The target was the flagellar motor protein MotB from Burkholderia.

Target sequence: MMATIGRTIAASVPGAYVQVVGYTDNVPAGAISRGNNQALSEARAREVARIFAAAGVPMQNISATGQGDADPLADNGTAPGRSRNRRVEVTVSN

Starting nanobody binder: QVQLVESGGGLVQAEGSLRLSCLVSGDISGYEALGWYRQAPGKQREFVARIFSDGSTNYADSVRGRFTISKDNSKKTLYLQMGSLQPEDTAVYYCRLHAILVYWGQGTQVTVSS

All structures and outcomes came from computing and comparing predicted complexes, not from measurement.

## Variant 1: A33F

As predicted, A33F was a gain for binding, and it was carried forward. In the binder's CDR1 loop, alanine had made no lasting contact, whereas phenylalanine reached target L73, a natural hydrophobic partner.

Binder R50 and R96 also gained salt bridges to target D71, and framework residue Y37 settled against that aspartate. In exchange, binder R50 lost its hydrogen bond to the L73 backbone, and binder F52 drew away from target L73 and A74.

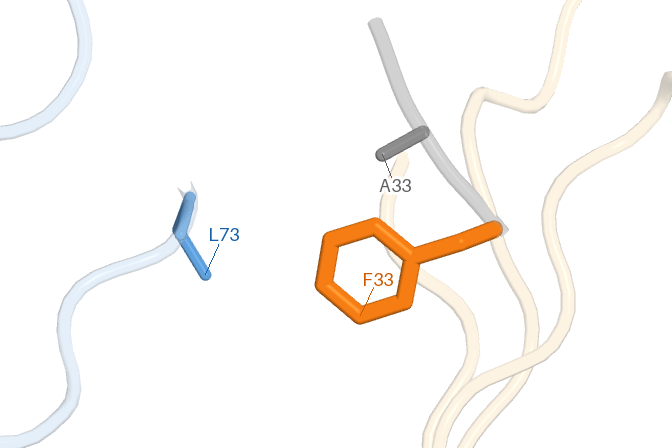
A33F beside target L73, with the old side chain gray, the new one orange and the target blue. Dashes in these pictures mark polar contacts in a single prediction; a bond that most other predictions lack is treated as absent in the text.

## Variant 2: G30S+E32Y

It was G30S+E32Y whose consequences were computed next: binding worsened sharply. In CDR1, G30 had no stable contact, but E32 had formed a salt bridge with target R84, which neutral tyrosine could not reproduce. The variant could not be placed reliably on the target.

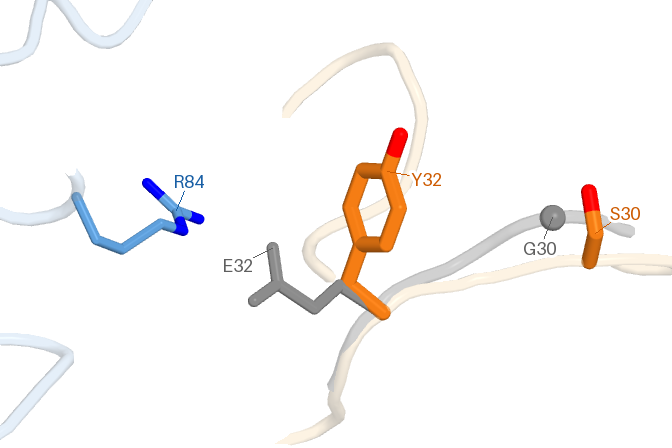
G30S+E32Y near target R84, with the variant laid onto the earlier design's pose.

## Variant 3: E32M

The E32M variant was dropped, being predicted to bind far worse. Its position on the target was uncertain. Methionine offered length and flexibility but no charge, suggesting that reach alone did not satisfy target R84.

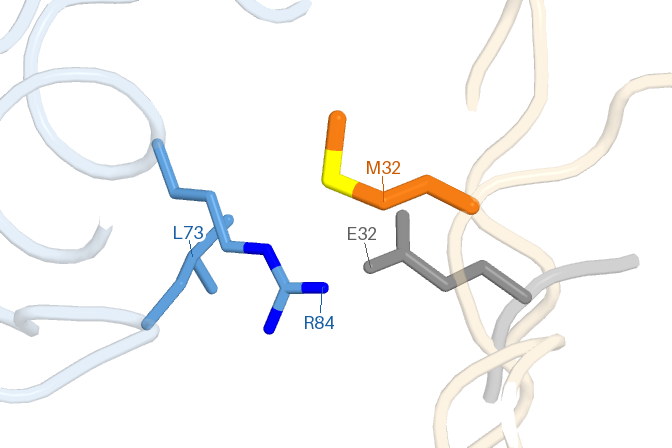
E32M with target L73 and R84.

## Variant 4: R50H+V102I

Had R50H+V102I gone ahead, predicted binding would have fallen far below that of the best design so far. In CDR2, R50 had paired with target D71 and rested on L73. In CDR3, V102 had lain against target E89 and hydrogen-bonded through its backbone to V90 and T91. Histidine's shorter, mostly neutral side chain or isoleucine's extra bulk might have been responsible, but no dependable structure emerged.

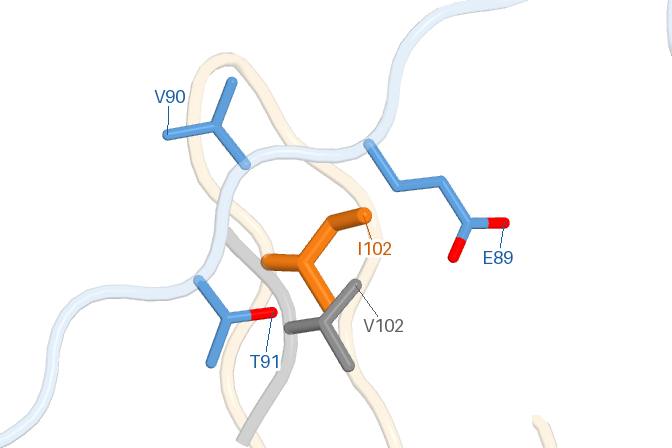
V102I with target E89, V90 and T91.

## Variant 5: H98R

Judged by the prediction, H98R was a large loss for binding. This CDR3 histidine had hydrogen-bonded to target R84 and leaned on E89. Arginine might have suited the glutamate, but it also brought positive charge toward the target's arginines. The modelled complex was too uncertain to establish a cause.

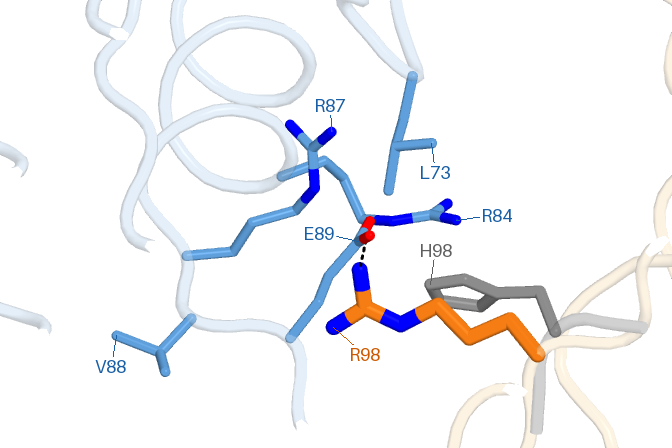
H98R with target L73, R84, R87, V88 and E89.

## Variant 6: R50L+V102T

For R50L+V102T, the computed consequence was much weaker binding, with no well-defined placement. Leucine could not keep binder R50's salt bridge to target D71, while threonine preserved the branched shape of binder V102 but added polarity beside the target strand. Either mutation could have contributed.

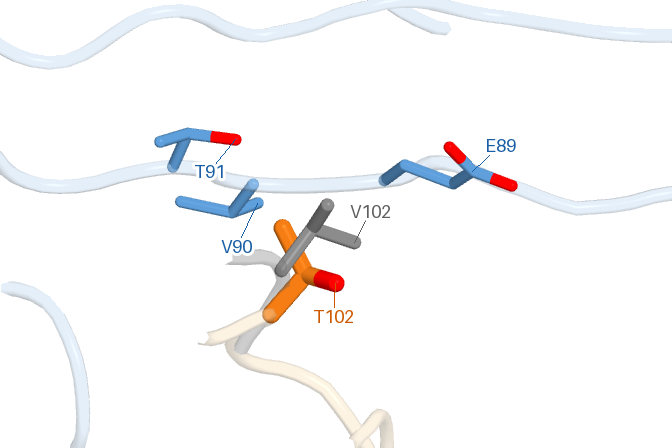
V102T with target E89, V90 and T91.

## Variant 7: E32Y

The E32Y variant was discarded, as it was expected to bind far worse and lacked a reliable fit. Tyrosine was thus damaging even without G30S, probably because it removed the binder's acidic partner for target R84.

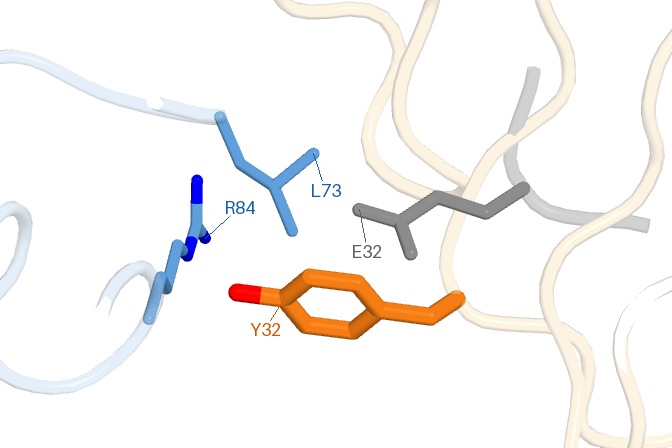
E32Y with target L73 and R84.

## Variant 8: E32W+V102I

Set against E32W+V102I, the best design so far remained by far the better predicted binder. Tryptophan could not form the salt bridge to target R84, and the variant found no convincing orientation. That loss may have been enough, so the effect of isoleucine at binder position 102 remained unknown.

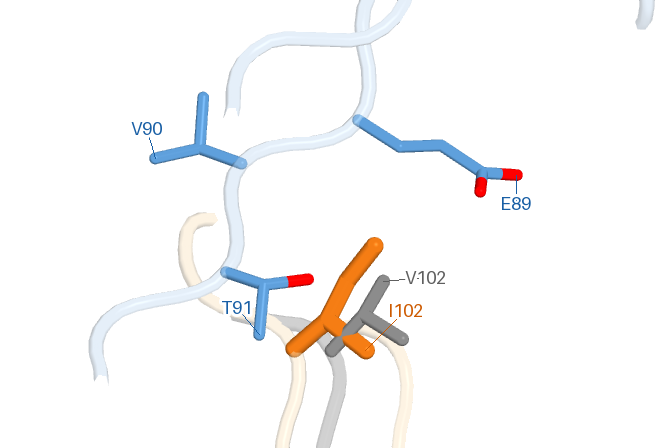
V102I beside target E89, V90 and T91.

## Variant 9: E32F+F33A

In the modelling, E32F+F33A was a heavy loss for binding and left the complex poorly defined. Moving the aromatic ring one place along CDR1 removed both the charge facing target R84 and the side chain covering target L73. The relocated ring apparently could not compensate.

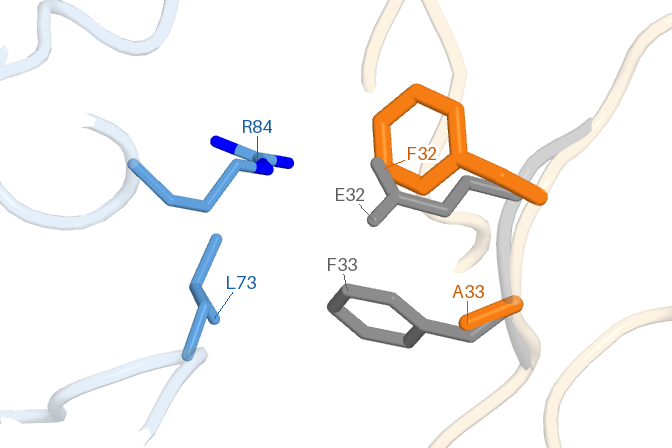
E32F+F33A near target L73 and R84, with the variant laid onto the earlier design's pose.

## Variant 10: E32Q

It was E32Q that was assessed next: predicted binding fell steeply, and no trustworthy arrangement emerged. Glutamine nearly matched glutamate in shape and could still form hydrogen bonds. This comparison gave the clearest indication that the negative charge opposite target R84 mattered.

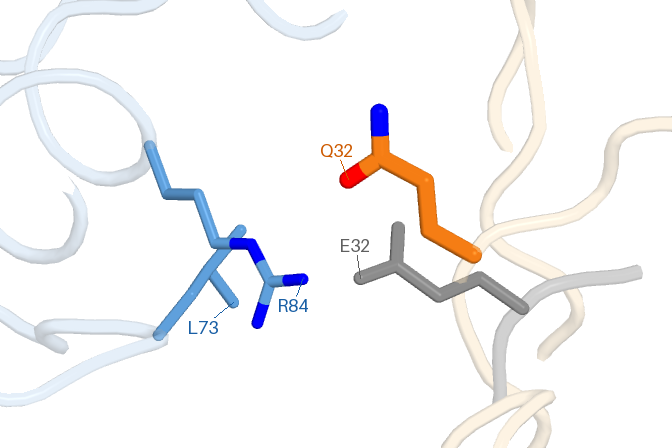
E32Q with target L73 and R84.

## Variant 11: L101V

The L101V variant was rejected, with far weaker predicted binding and an uncertain placement. In CDR3, leucine had nestled against target V90 and V92. Valine was also hydrophobic but one carbon smaller, and perhaps could not span both residues.

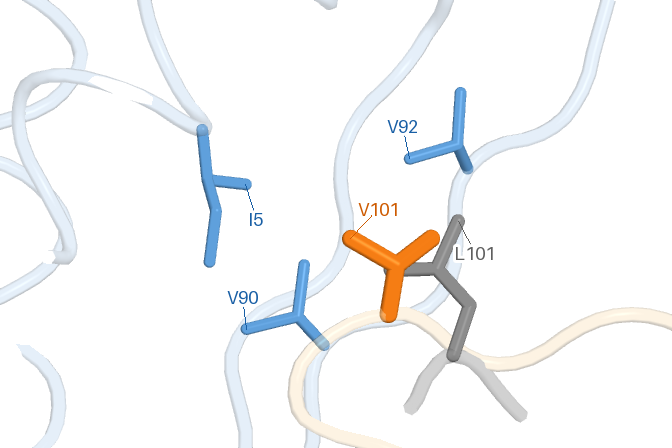
L101V with target I5, V90 and V92.

## Variant 12: R96Y

Had R96Y been adopted, computed binding would have been far poorer than in the best design so far. This CDR3 arginine had bridged two target acids, D71 and E89. Tyrosine could balance neither charge, a likely reason that the binder no longer had a clear position.

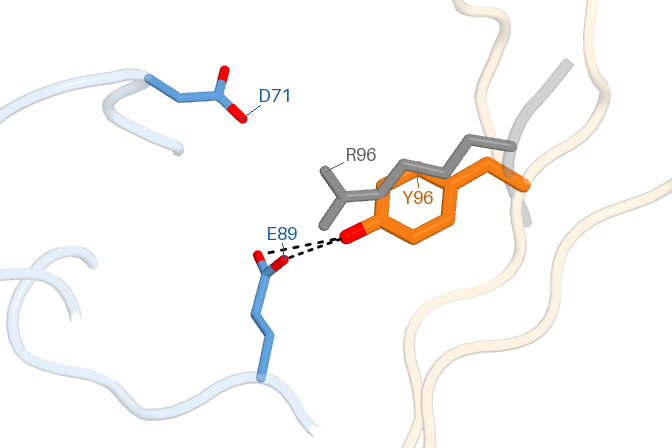
R96Y with target D71 and E89.

## Variant 13: F33L

By the prediction, F33L was a loss for binding. Leucine still touched target L73, but binder R96 lost its salt bridge to target D71, and binder H98 no longer lay against target E89. The larger, flat ring may therefore have helped to position its neighbours.

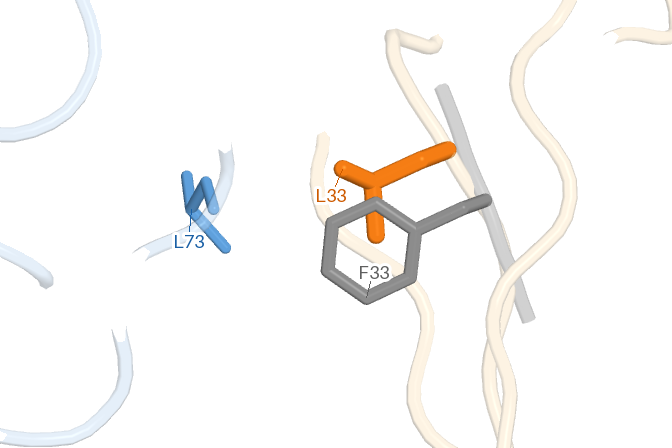
F33L with target L73.

## Variant 14: F52W

For F52W, the computed consequence was improved binding, and it joined A33F in the best design so far. In CDR2, phenylalanine had only grazed target L73, while tryptophan brushed both L73 and R84. The broader ring may have covered the interface edge better, although such light contacts did not clearly explain the gain.

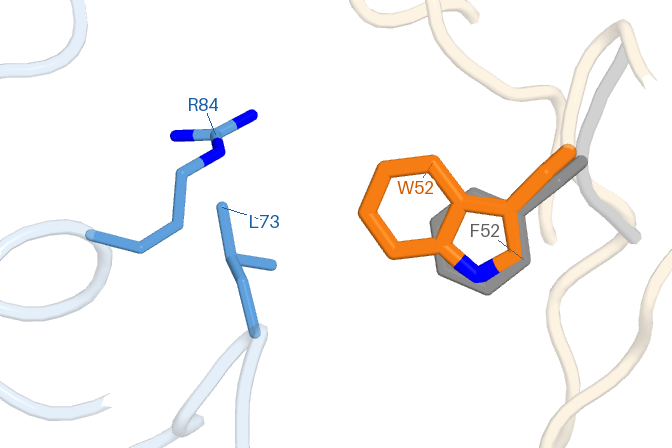
F52W with target L73 and R84.

## Variant 15: L101I

The L101I variant was set aside because it was predicted to bind worse. Isoleucine met target V90 and V92, as leucine had, so the contacts did not account for the decline. Branching closer to the backbone may have given a poorer fit.

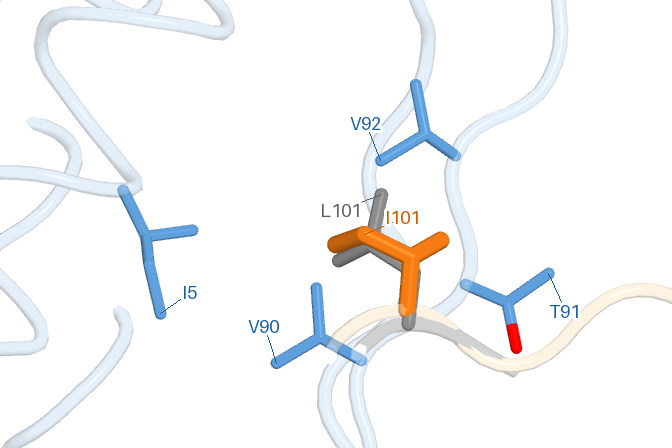
L101I with target I5, V90, T91 and V92.

## Variant 16: S56T+R96K

With S56T+R96K, the best design so far was outperformed in predicted binding, and both mutations were carried forward. Lysine at binder position 96 retained the salt bridges to target D71 and E89, consistent with a need for positive charge there. Neither serine nor threonine at CDR2 position 56 made a persistent contact. The unchanged contacts left the gain unexplained, and neither mutation could be credited alone.

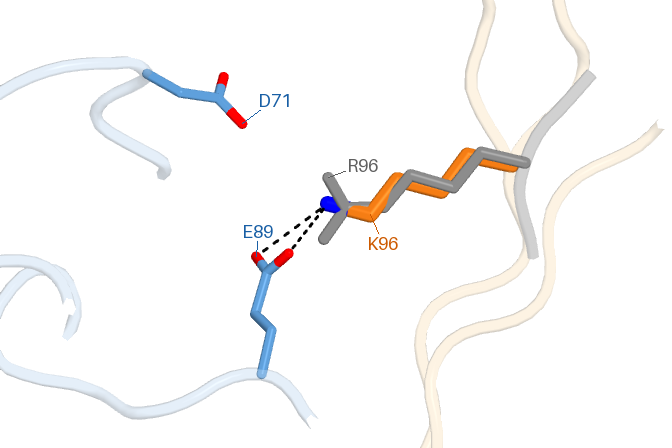
R96K with target D71 and E89.

## Variant 17: E32D+H98R

As modelled, E32D+H98R was a loss for binding. Aspartate kept the charge at binder position 32 but lost the salt bridge to target R84, presumably for lack of reach. Binder R98 paired with target E89, which histidine had simply rested against, and touched L73, but it also lay near the like charge of target R87.

Elsewhere, binder W52 settled onto target R84, and binder V102 lost its backbone hydrogen bond to target T91. The decline was milder than for H98R alone, but the parent design differed too.

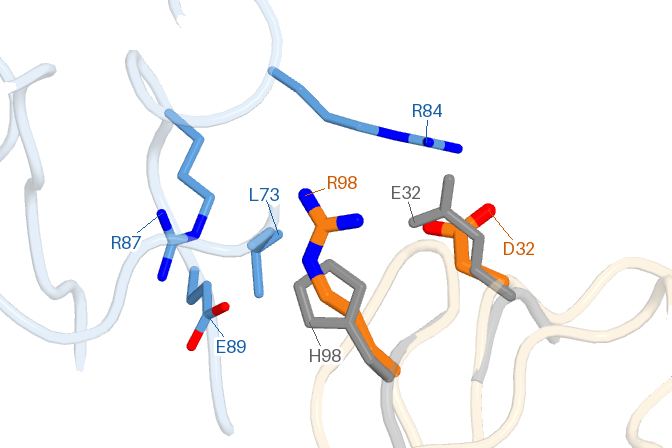
E32D+H98R with target L73, R84, R87 and E89.

## Variant 18: I100N+L101V

It was I100N+L101V whose effect was then computed: binding worsened. Binder I100 had sat against the target's helix residue I5, which polar asparagine scarcely reached. Binder V101 kept contact with target V92 but not V90, and the backbone bond from binder V102 to target T91 disappeared. Together, the mutations appeared to erode the hydrophobic patch on CDR3.

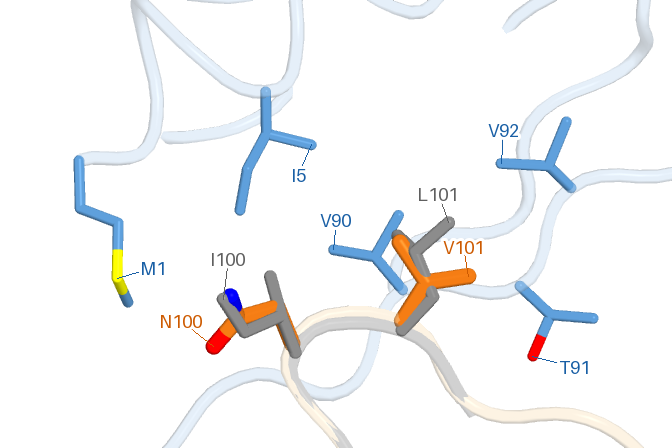
I100N+L101V with target M1, I5, V90, T91 and V92.

## Variant 19: E32N+R50K

The E32N+R50K variant was dropped, with much worse predicted binding. Short, neutral asparagine lost the link to target R84. Lysine at binder position 50 still lay against target L73, but hydrogen-bonded to its backbone, whereas arginine had by then been bonding to that of P72. Binder V102 again lost its bond to target T91. The missing salt bridge was a plausible cause, although R50K was not tested alone.

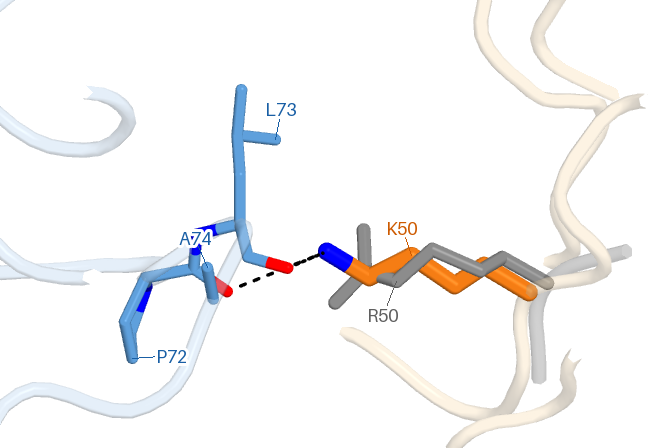
R50K with target P72, L73 and A74.

## What the predictions favored

The best design overall was variant 16, which carried A33F+F52W+S56T+R96K. It had a confidently modelled interface and was predicted to bind far better than the starting nanobody.

Final sequence: QVQLVESGGGLVQAEGSLRLSCLVSGDISGYEFLGWYRQAPGKQREFVARIWSDGTTNYADSVRGRFTISKDNSKKTLYLQMGSLQPEDTAVYYCKLHAILVYWGQGTQVTVSS

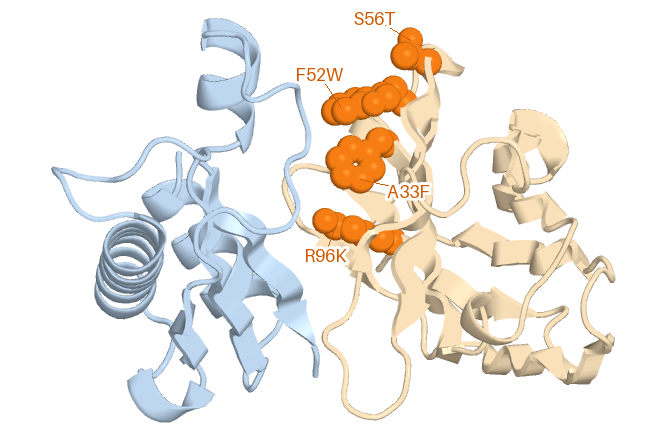
The final complex, with the target pale blue, the binder pale orange and side chains that differ from the start as orange spheres.

The predictions favored two charged anchors on the binder: glutamate at position 32 for target R84, and lysine or arginine at 96 for target D71 and E89. Around the target's D71–L73 loop, they favored phenylalanine at binder position 33 and tryptophan at 52, with binder Y37 and R50 retained. In CDR3, the preferred design kept H98 against target E89, I100 against I5, and L101 across V90 and V92, while the backbone of V102 paired with the target strand.

The changes to avoid were neutral residues at binder position 32, tyrosine at 96, smaller side chains at 33, arginine at 98 and β-branched residues at 101. Aspartate at 32, asparagine at 100 and replacements at 50 or 102 appeared only in unfavorable pairs, so the evidence against each was weaker.